Interviewer: A phenylalanine sits among the hydrophobic side chains of this site on NADP-dependent oxidoreductase domain-containing protein 1, from Otophysi.

The target sequence: MLENLNSLGFEAGLTEDEEECVCLRSRSVGLTVSGCAHAVFVCQLFSSLRKKSIFISENGSSSKTQHCVGILGGGNMGKQLAMVLLRVSSLEPRDINISTKRPETLEEITKMGIECYCDNIRLAKWADVLFLCVLPSHISQVCADLRSHLPTRCLVYSFPSAVPLNRLAVLLDHRFIIKPRYTFVSCGDVTKIWNLYSEVTAALRDNDVLAALVPLSMGGGLSLDKSWVSAVLYSLLNMCTAEKLGSHMALQLLNEMFKTRITGSNTFTVQSFVNSSSASALINSDE

The starting 92-residue minibinder: MSEEIEEIEEEFDKQLDNLDEDDDEDEVIKLIQLIYKQFKANGGKPDDSLFIKLVEKLLSQGRLFLAIIVLLGWYFIVSLFEPNNDDDDDDE

This is the structural model for those sequences.
């Protein structure tokens, strides 16, 4: 009924309570779609970086072609993310592990080849990128479990929750964290694009949905804080440092990743990151 | 090219010409939204001409961080828009 407001012509317009419920569901779906889309994009950027890093290394310093992706949490968010990663990115099932309390409930995902288990510490030690897909009520315990077990190279990617980034960093004793901040800037008709699909993979094939997910200029009543873009760029550079590449080579790799979209110009220089004070404050580490 | 697309491009060019280096990010966001309108009006087919104009304008103004954000937004669309051309092994 709610997804088809014009059905039957018996339309007795939605009450204020019913309109609020539709809006709240649209926001929840929009956060799931946006979170998965932006996470997939980050994984695609890292895949591109990894491929170029292997090519330059020549020593076979890494035998694997992809980063190890850990999903902590097997609820709706974790399942949708796993499905999107397999359908949209170049990750293969062997590149993804899930840790959840009841891994037996993930039978469809296990059949696709993703290893599912109940061991958050095993996941943390294995992952190069760790997605935190747990309920807010569980975040403190999960952080306590992970504390002292996260490799310094591991990027922690946390989805929207009540826990601020600075508190999350303290709880994990870990600095390498991306936590996107989404804000609802409107409700009503613009949010209906989130209700068109039940699966994130299907939503991402719709051009209107895809256009509403563009960072900085999101639609659908959602906005993404621009600090996410800075955090992603510095995460790419930090991954290059972990691969033992110098800052000059890291900048070269970034420019090669984007060069096909700007004719005749380099887009990234050392000055790009010196002049970006907000981005440098998010990721700077003392090495 | 449809009449709608021409109207969007005319409005884009007008707003781009009026973009001042001291303008806040909201004016850049309006230009990005016009690019989105063109993307939708063109059936979701990627056309990077307006993105390139915006990036070059921002670079000419010394606004490198915003130019980078616009580039990432475009790369986001391109990387997700063409999801699976390799599954076109037909059953012939």
């Amino acid at each position: 009924m709610l997804e088809n407001l014009n059905s039957l012509g018996f339309e007795a317009g939605l009450t204020e309570d019913e309109e609020e419920c539709v809006c709240l569901r649209s926001r929840s779906v929009g956060l799931t779609v946006s979170g998965c889309a932006h996470a997939v994009f980050v994984c695609q950027l890292f895949s591109s970086l990894r491929k170029k890093s292997i090519f330059i290394s020549e020593n076979g310093s890494s035998s694997k072609t992809q980063h190890c992706v850990g999903i902590l949490g097997g609820g709706n968010m974790g399942k949708q993310l796993a499905m999107v990663l397999l359908r949209v990115s170049s990750l293969e099932p062997r590149d993804i592990n899930i840790s959840t309390k009841r891994p037996e409930t993930l039978e469809e995902i296990t059949k696709m080849g993703i290893e599912c288990y109940c061991d958050n510490i095993r996941l943390a030690k294995w992952a190069d990128v760790l997605f935190l897909c747990v309920l807010p009520s569980h975040i403190s315990q999960v952080c306590a479990d992970l504390r002292s077990h996260l490799p310094t190279r591991c990027l922690v990617y946390s989805f929207p929750s009540a826990v601020p980034l600075n508190r999350l960093a303290v709880l994990l004793d870990h600095r390498f964290i991306i936590k996107p901040r989404y804000t609802f800037v409107s409700c009503g008709d613009v949010t209906k694009i989130w209700n068109l699909y039940s699966e994130v993979t299907a939503a991402l094939r719709d051009n209107d949905v895809l256009a509403a997910l563009v960072p900085l200029s999101m639609g659908g009543g959602l906005s993404l804080d621009k600090s996410w873009v800075s955090a992603v760029l510095y995460s790419l550079l930090n991954m290059c440092t972990a691969e033992k590449l110098g800052s000059h080579m890291a900048l070269q790799l970034l420019n090669e990743m984007f060069k096909t979209r700007i004719t005749g110009s380099n887009t990234f220089t050392v000055q790009s990151f010196v002049n970006s004070s907000s981005a440098s404050a998010l990721i700077n580490s003392d090495e | 090219m449809s009449e709608e697309i021409e109207e969007i491009e005319e409005e884009f060019d007008k707003q781009l010409d009026n973009l001042d280096e001291d303008d806040d990010e909201d004016e850049v966001i309006k230009l990005i939204q016009l690019i989105y309108k063109q993307f939708k009006a063109n059936g979701g087919k990627p056309d990077d001409s307006l993105f390139i104009k915006l990036v070059e304008k921002l670079l000419s103004q010394g606004r490198l961080f915003l130019a980078i954000i616009v580039l990432l937004g475009w790369y986001f669309i391109v990387s997700l828009f063409e999801p699976n051309n390799d599954d076109d092994d037909d059953d012939e």

Designer: That is target F41, which meets the binder's fourth helix. All structures and outcomes here are computed, not measured.

Interviewer: True or false: I29->V, in binder helix 2, weakens binding.

Designer: False; predicted binding barely shifts, so the parent sequence, our best so far, stays. Isoleucine rests against target L216, while the shorter valine only grazes L216 and S217.

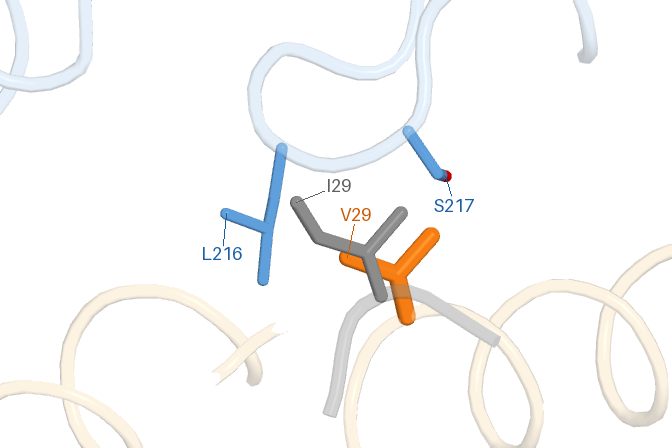
I29->V beside target L216 and S217, with the old side chain gray, the new orange and target residues blue. Only one of the repeated predictions is pictured each time, with dashes for its possible hydrogen bonds; some don't hold up in repeat predictions, and the text doesn't count them.

Interviewer: What is expected of L72->N, in helix 4?

Designer: Likely impaired binding. Leucine contacts target F41, V229 and F258, whereas the variant cannot be placed reliably. A polar amide probably suits that greasy patch poorly.

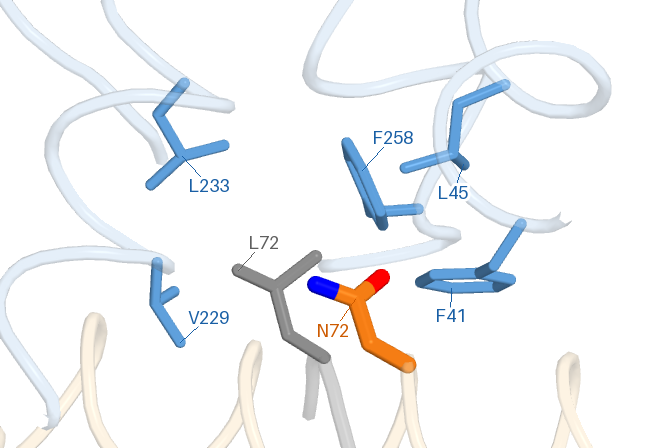
L72->N with target F41, V229 and F258.

Interviewer: Is it correct that L72->V outperforms the parent sequence?

Designer: Correct, by a wide predicted margin, and it carries forward. Valine keeps target F41 and V229 and trades F258 for L233, while binder S79 gains F41. A smaller hydrophobic residue may let the helix settle better.

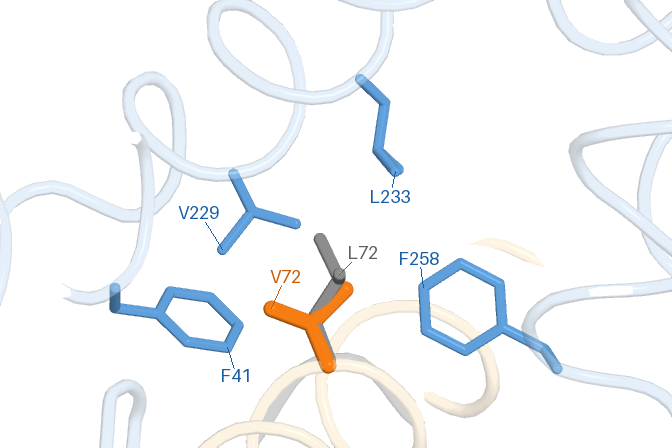
L72->V with target F41, V229, L233 and F258.

Interviewer: Do L71->W, V72->N and F76->S together tighten binding?

Designer: No, modelled binding is far weaker, with no dependable pose. In the parent sequence, these helix 4 residues cover much hydrophobic surface, F76 alone touching target A37, H38, F41 and L213 through P215. Polar replacements plausibly spoil that, though the blame cannot be divided.

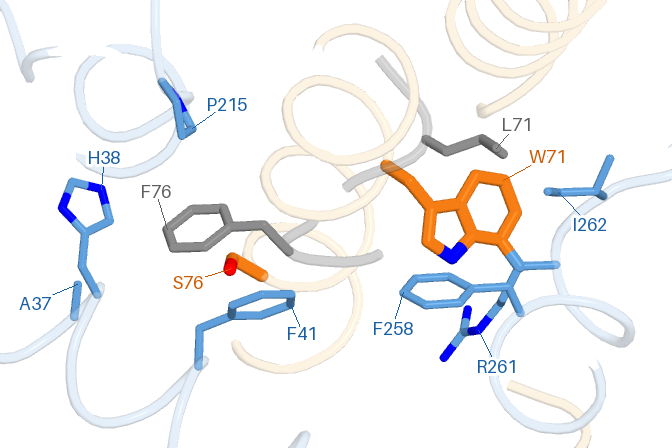
F76->S and L71->W with target H38, F41, F258 and I262.

Interviewer: Is Y75->E, also in helix 4, going to bind worse?

Designer: No, better in the prediction, and it is kept. Glutamate retains tyrosine's contacts with target F41 and F258 but loses L45, so the ring seems dispensable. Binder Y36 also gains a hydrogen bond to the backbone of target N207.

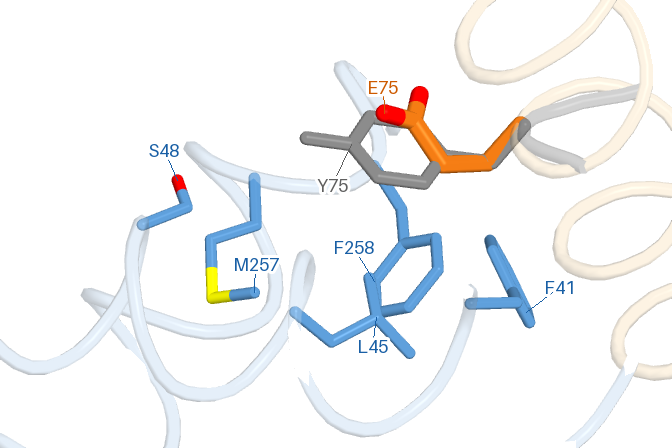
Y75->E with target F41, L45 and F258.

Interviewer: True or false: V28->I, I69->V and F76->T weaken binding.

Designer: True; predicted binding falls sharply. Binder position 28 loses its faint touch on target L216, and 69 keeps its partners. Threonine merely brushes target H38 and F41, making the missing ring the likeliest cause, though this round does not isolate it.

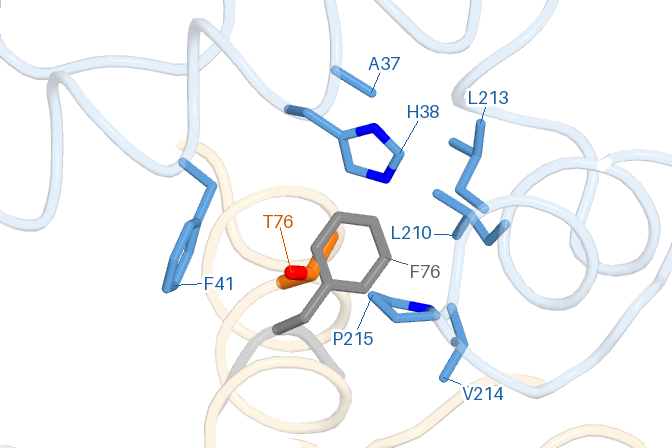
F76->T with target A37, H38, F41 and V214.

Interviewer: What is the forecast for E56->F, in helix 3?

Designer: Likely much impaired. Both side chains skim target T263, and phenylalanine also skims N266, which explains little. The pose shifts, however, and binder Y36 loses hydrogen bonds to target N207 and D208.

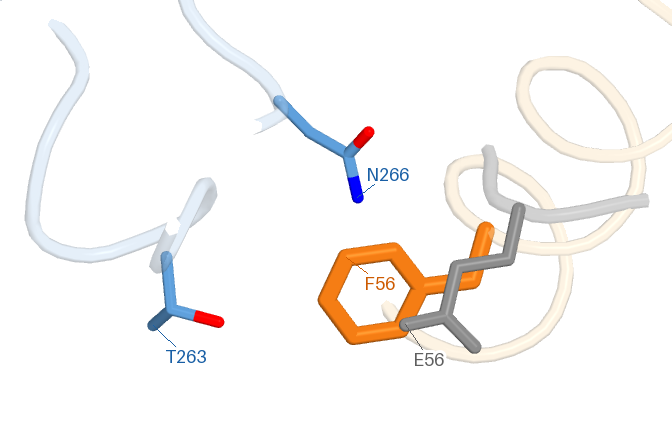
E56->F with target T263 and N266.

Interviewer: Is it fair to say I29->R, I69->L and L71->T beat the parent sequence?

Designer: No, they are predicted to underperform. Arginine only grazes target L216, S217 and M218, loosening isoleucine's hold on that loop, which may be the cost. Binder position 69 keeps its partners, while threonine adds target F258 and F268.

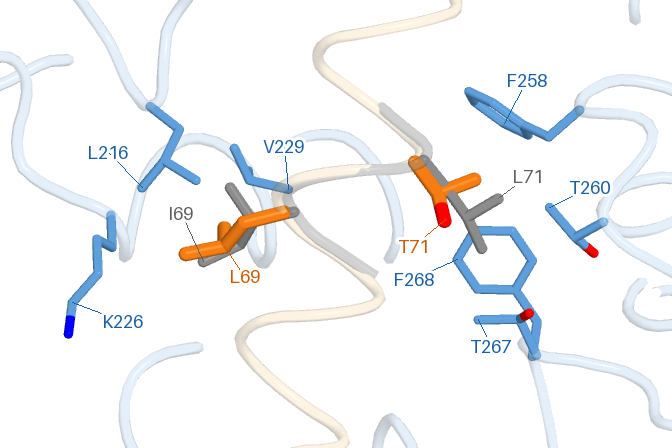
I69->L and L71->T with target L216, V229, F258 and T260.

Interviewer: Does the binder hold more tightly with F81->V and N84->R, late in helix 4?

Designer: Yes, by the computation, and both carry forward. Valine gives up target N207 and A211 and scarcely reaches L210, while position 84 has no stable partner before or after. Binder K40 gains packing against target D208 and A211, so the benefit may be indirect.

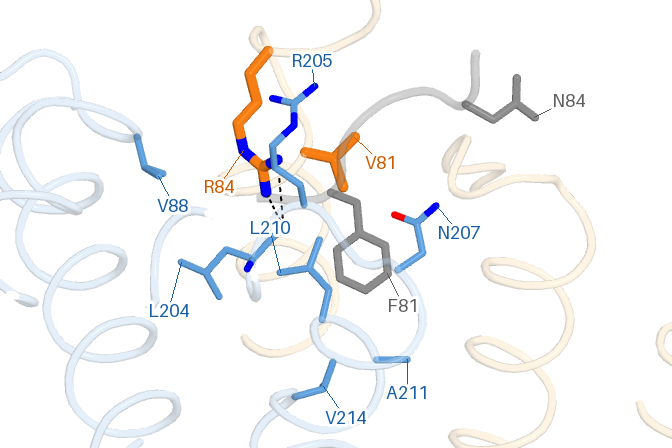
F81->V and N84->R with target R205, N207, L210 and A211.

Interviewer: Will I29->G bind worse?

Designer: Yes, far worse, as modelled. The contact with target L216 disappears. Since valine is tolerated, this position may need some hydrophobic bulk, and glycine can also destabilize a helix.

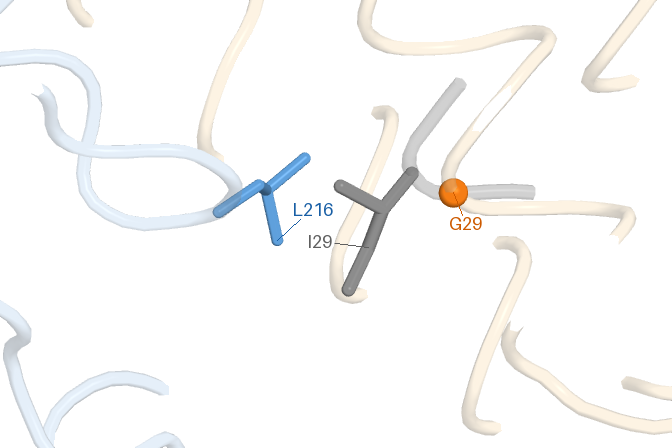
I29->G with target L216.

Interviewer: True or false: N18->K, D48->K and P83->L make a weaker binder.

Designer: False; it is predicted to be stronger, and all three stay. Neither lysine holds the target, and position 48 loses a faint contact with target R261. Unlike proline, leucine reaches target Q44, V88 and S89, while binder R84 now hydrogen-bonds to target R205 and N207. Removing proline may steady helix 4, but its share is not isolated.

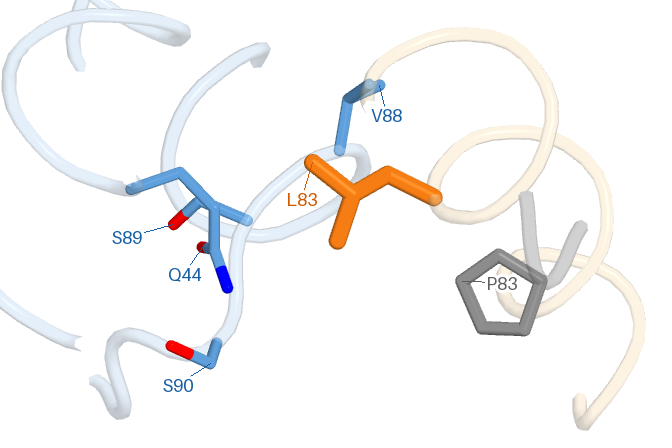
P83->L with target Q44, V88 and S89, the old binder laid onto the new pose.

Interviewer: What should we expect from E25->D, D26->E and L64->E?

Designer: Likely comparable binding, so the parent sequence stands. Aspartate preserves the salt bridge to target K226, binder position 26 remains without a partner, and 64 exchanges packing against target S272 for a hydrogen bond.

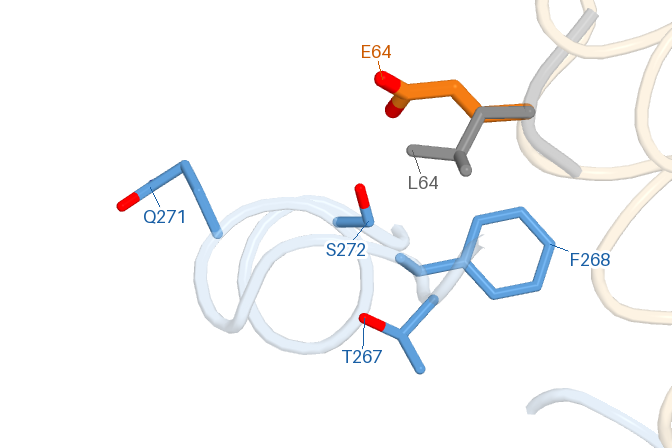
L64->E with target F268, Q271 and S272.

Interviewer: Is it correct that I32->F, in helix 2, outperforms the parent sequence?

Designer: Incorrect; it is expected to underperform. The ring keeps target L216 but swaps S217 for V214, and binder Q33 loses its hydrogen bond to the S217 backbone. Phenylalanine may be too bulky beside this loop.

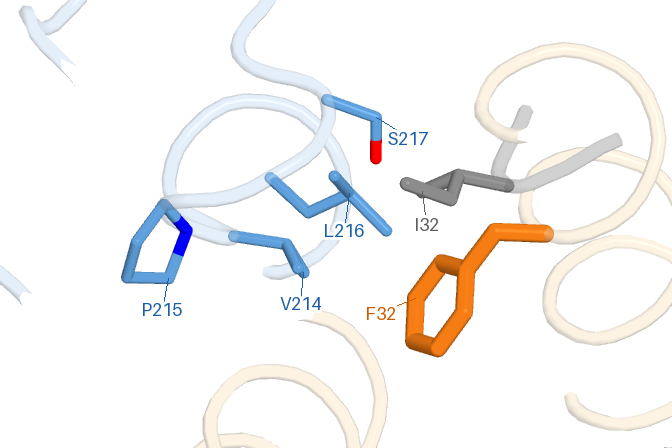
I32->F with target V214, L216 and S217.

Interviewer: Do V72->I, G73->E and I77->M give tighter binding?

Designer: No, far looser in the prediction. Isoleucine trades target V229 for L233, and methionine loses target L210 and V214. Glutamate presses against target P215 and L216, on a loop glycine hardly touches. Added bulk may crowd helix 4, though no single replacement can be blamed.

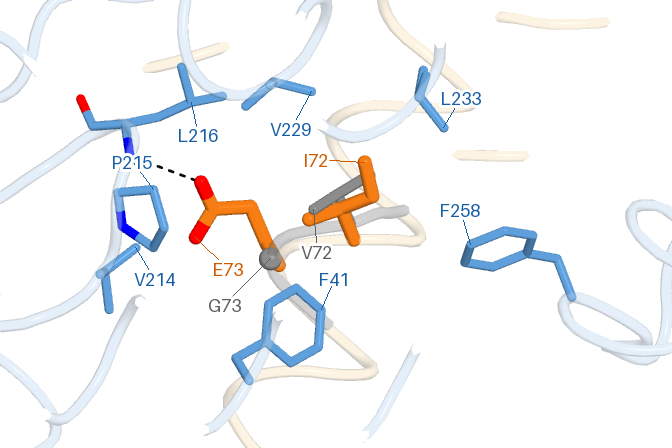
V72->I and G73->E with target F41, P215, L216 and L233.

Interviewer: Which design comes out best?

Designer: The one combining L72->V, Y75->E, F81->V, N84->R, N18->K, D48->K and P83->L. It is predicted to bind far better than the start, with a confidently modelled interface.

Its sequence: MSEEIEEIEEEFDKQLDKLDEDDDEDEVIKLIQLIYKQFKANGGKPDKSLFIKLVEKLLSQGRLFLAIIVLVGWEFIVSLVELRNDDDDDDE

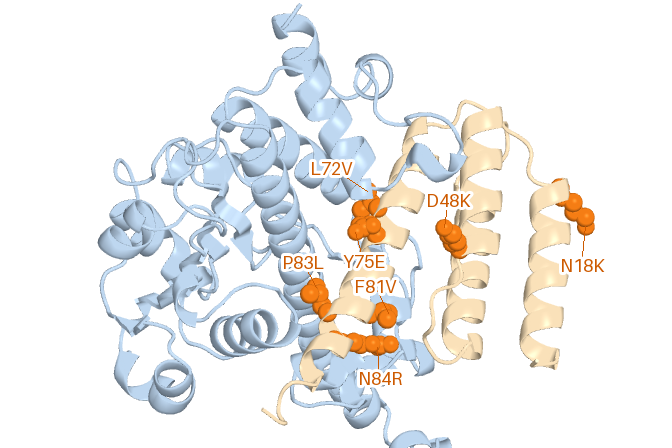
The final complex, target pale blue and binder pale orange, with side chains that differ from the start as orange spheres.

Interviewer: What does this target want from a binder?

Designer: The predictions favor a hydrophobic face on helix 4, with compact V72 and aromatic F76 against target F41. Beside them, binder E75 forms a salt bridge with target K259 in the final model. Farther along, they favor a combination including leucine at 83, against target V88, and arginine at 84, hydrogen-bonding around target R205. On helix 2, aliphatic residues at 29 and 32 suit the target's L216 to M218 loop, and an acid at 25 pairs with target K226.

They disfavor asparagine at binder position 72, glycine at 29 and phenylalanine at 32 or 56. Judging only from combined replacements, small polar residues at 76 and extra bulk around 72 and 73 are also best avoided.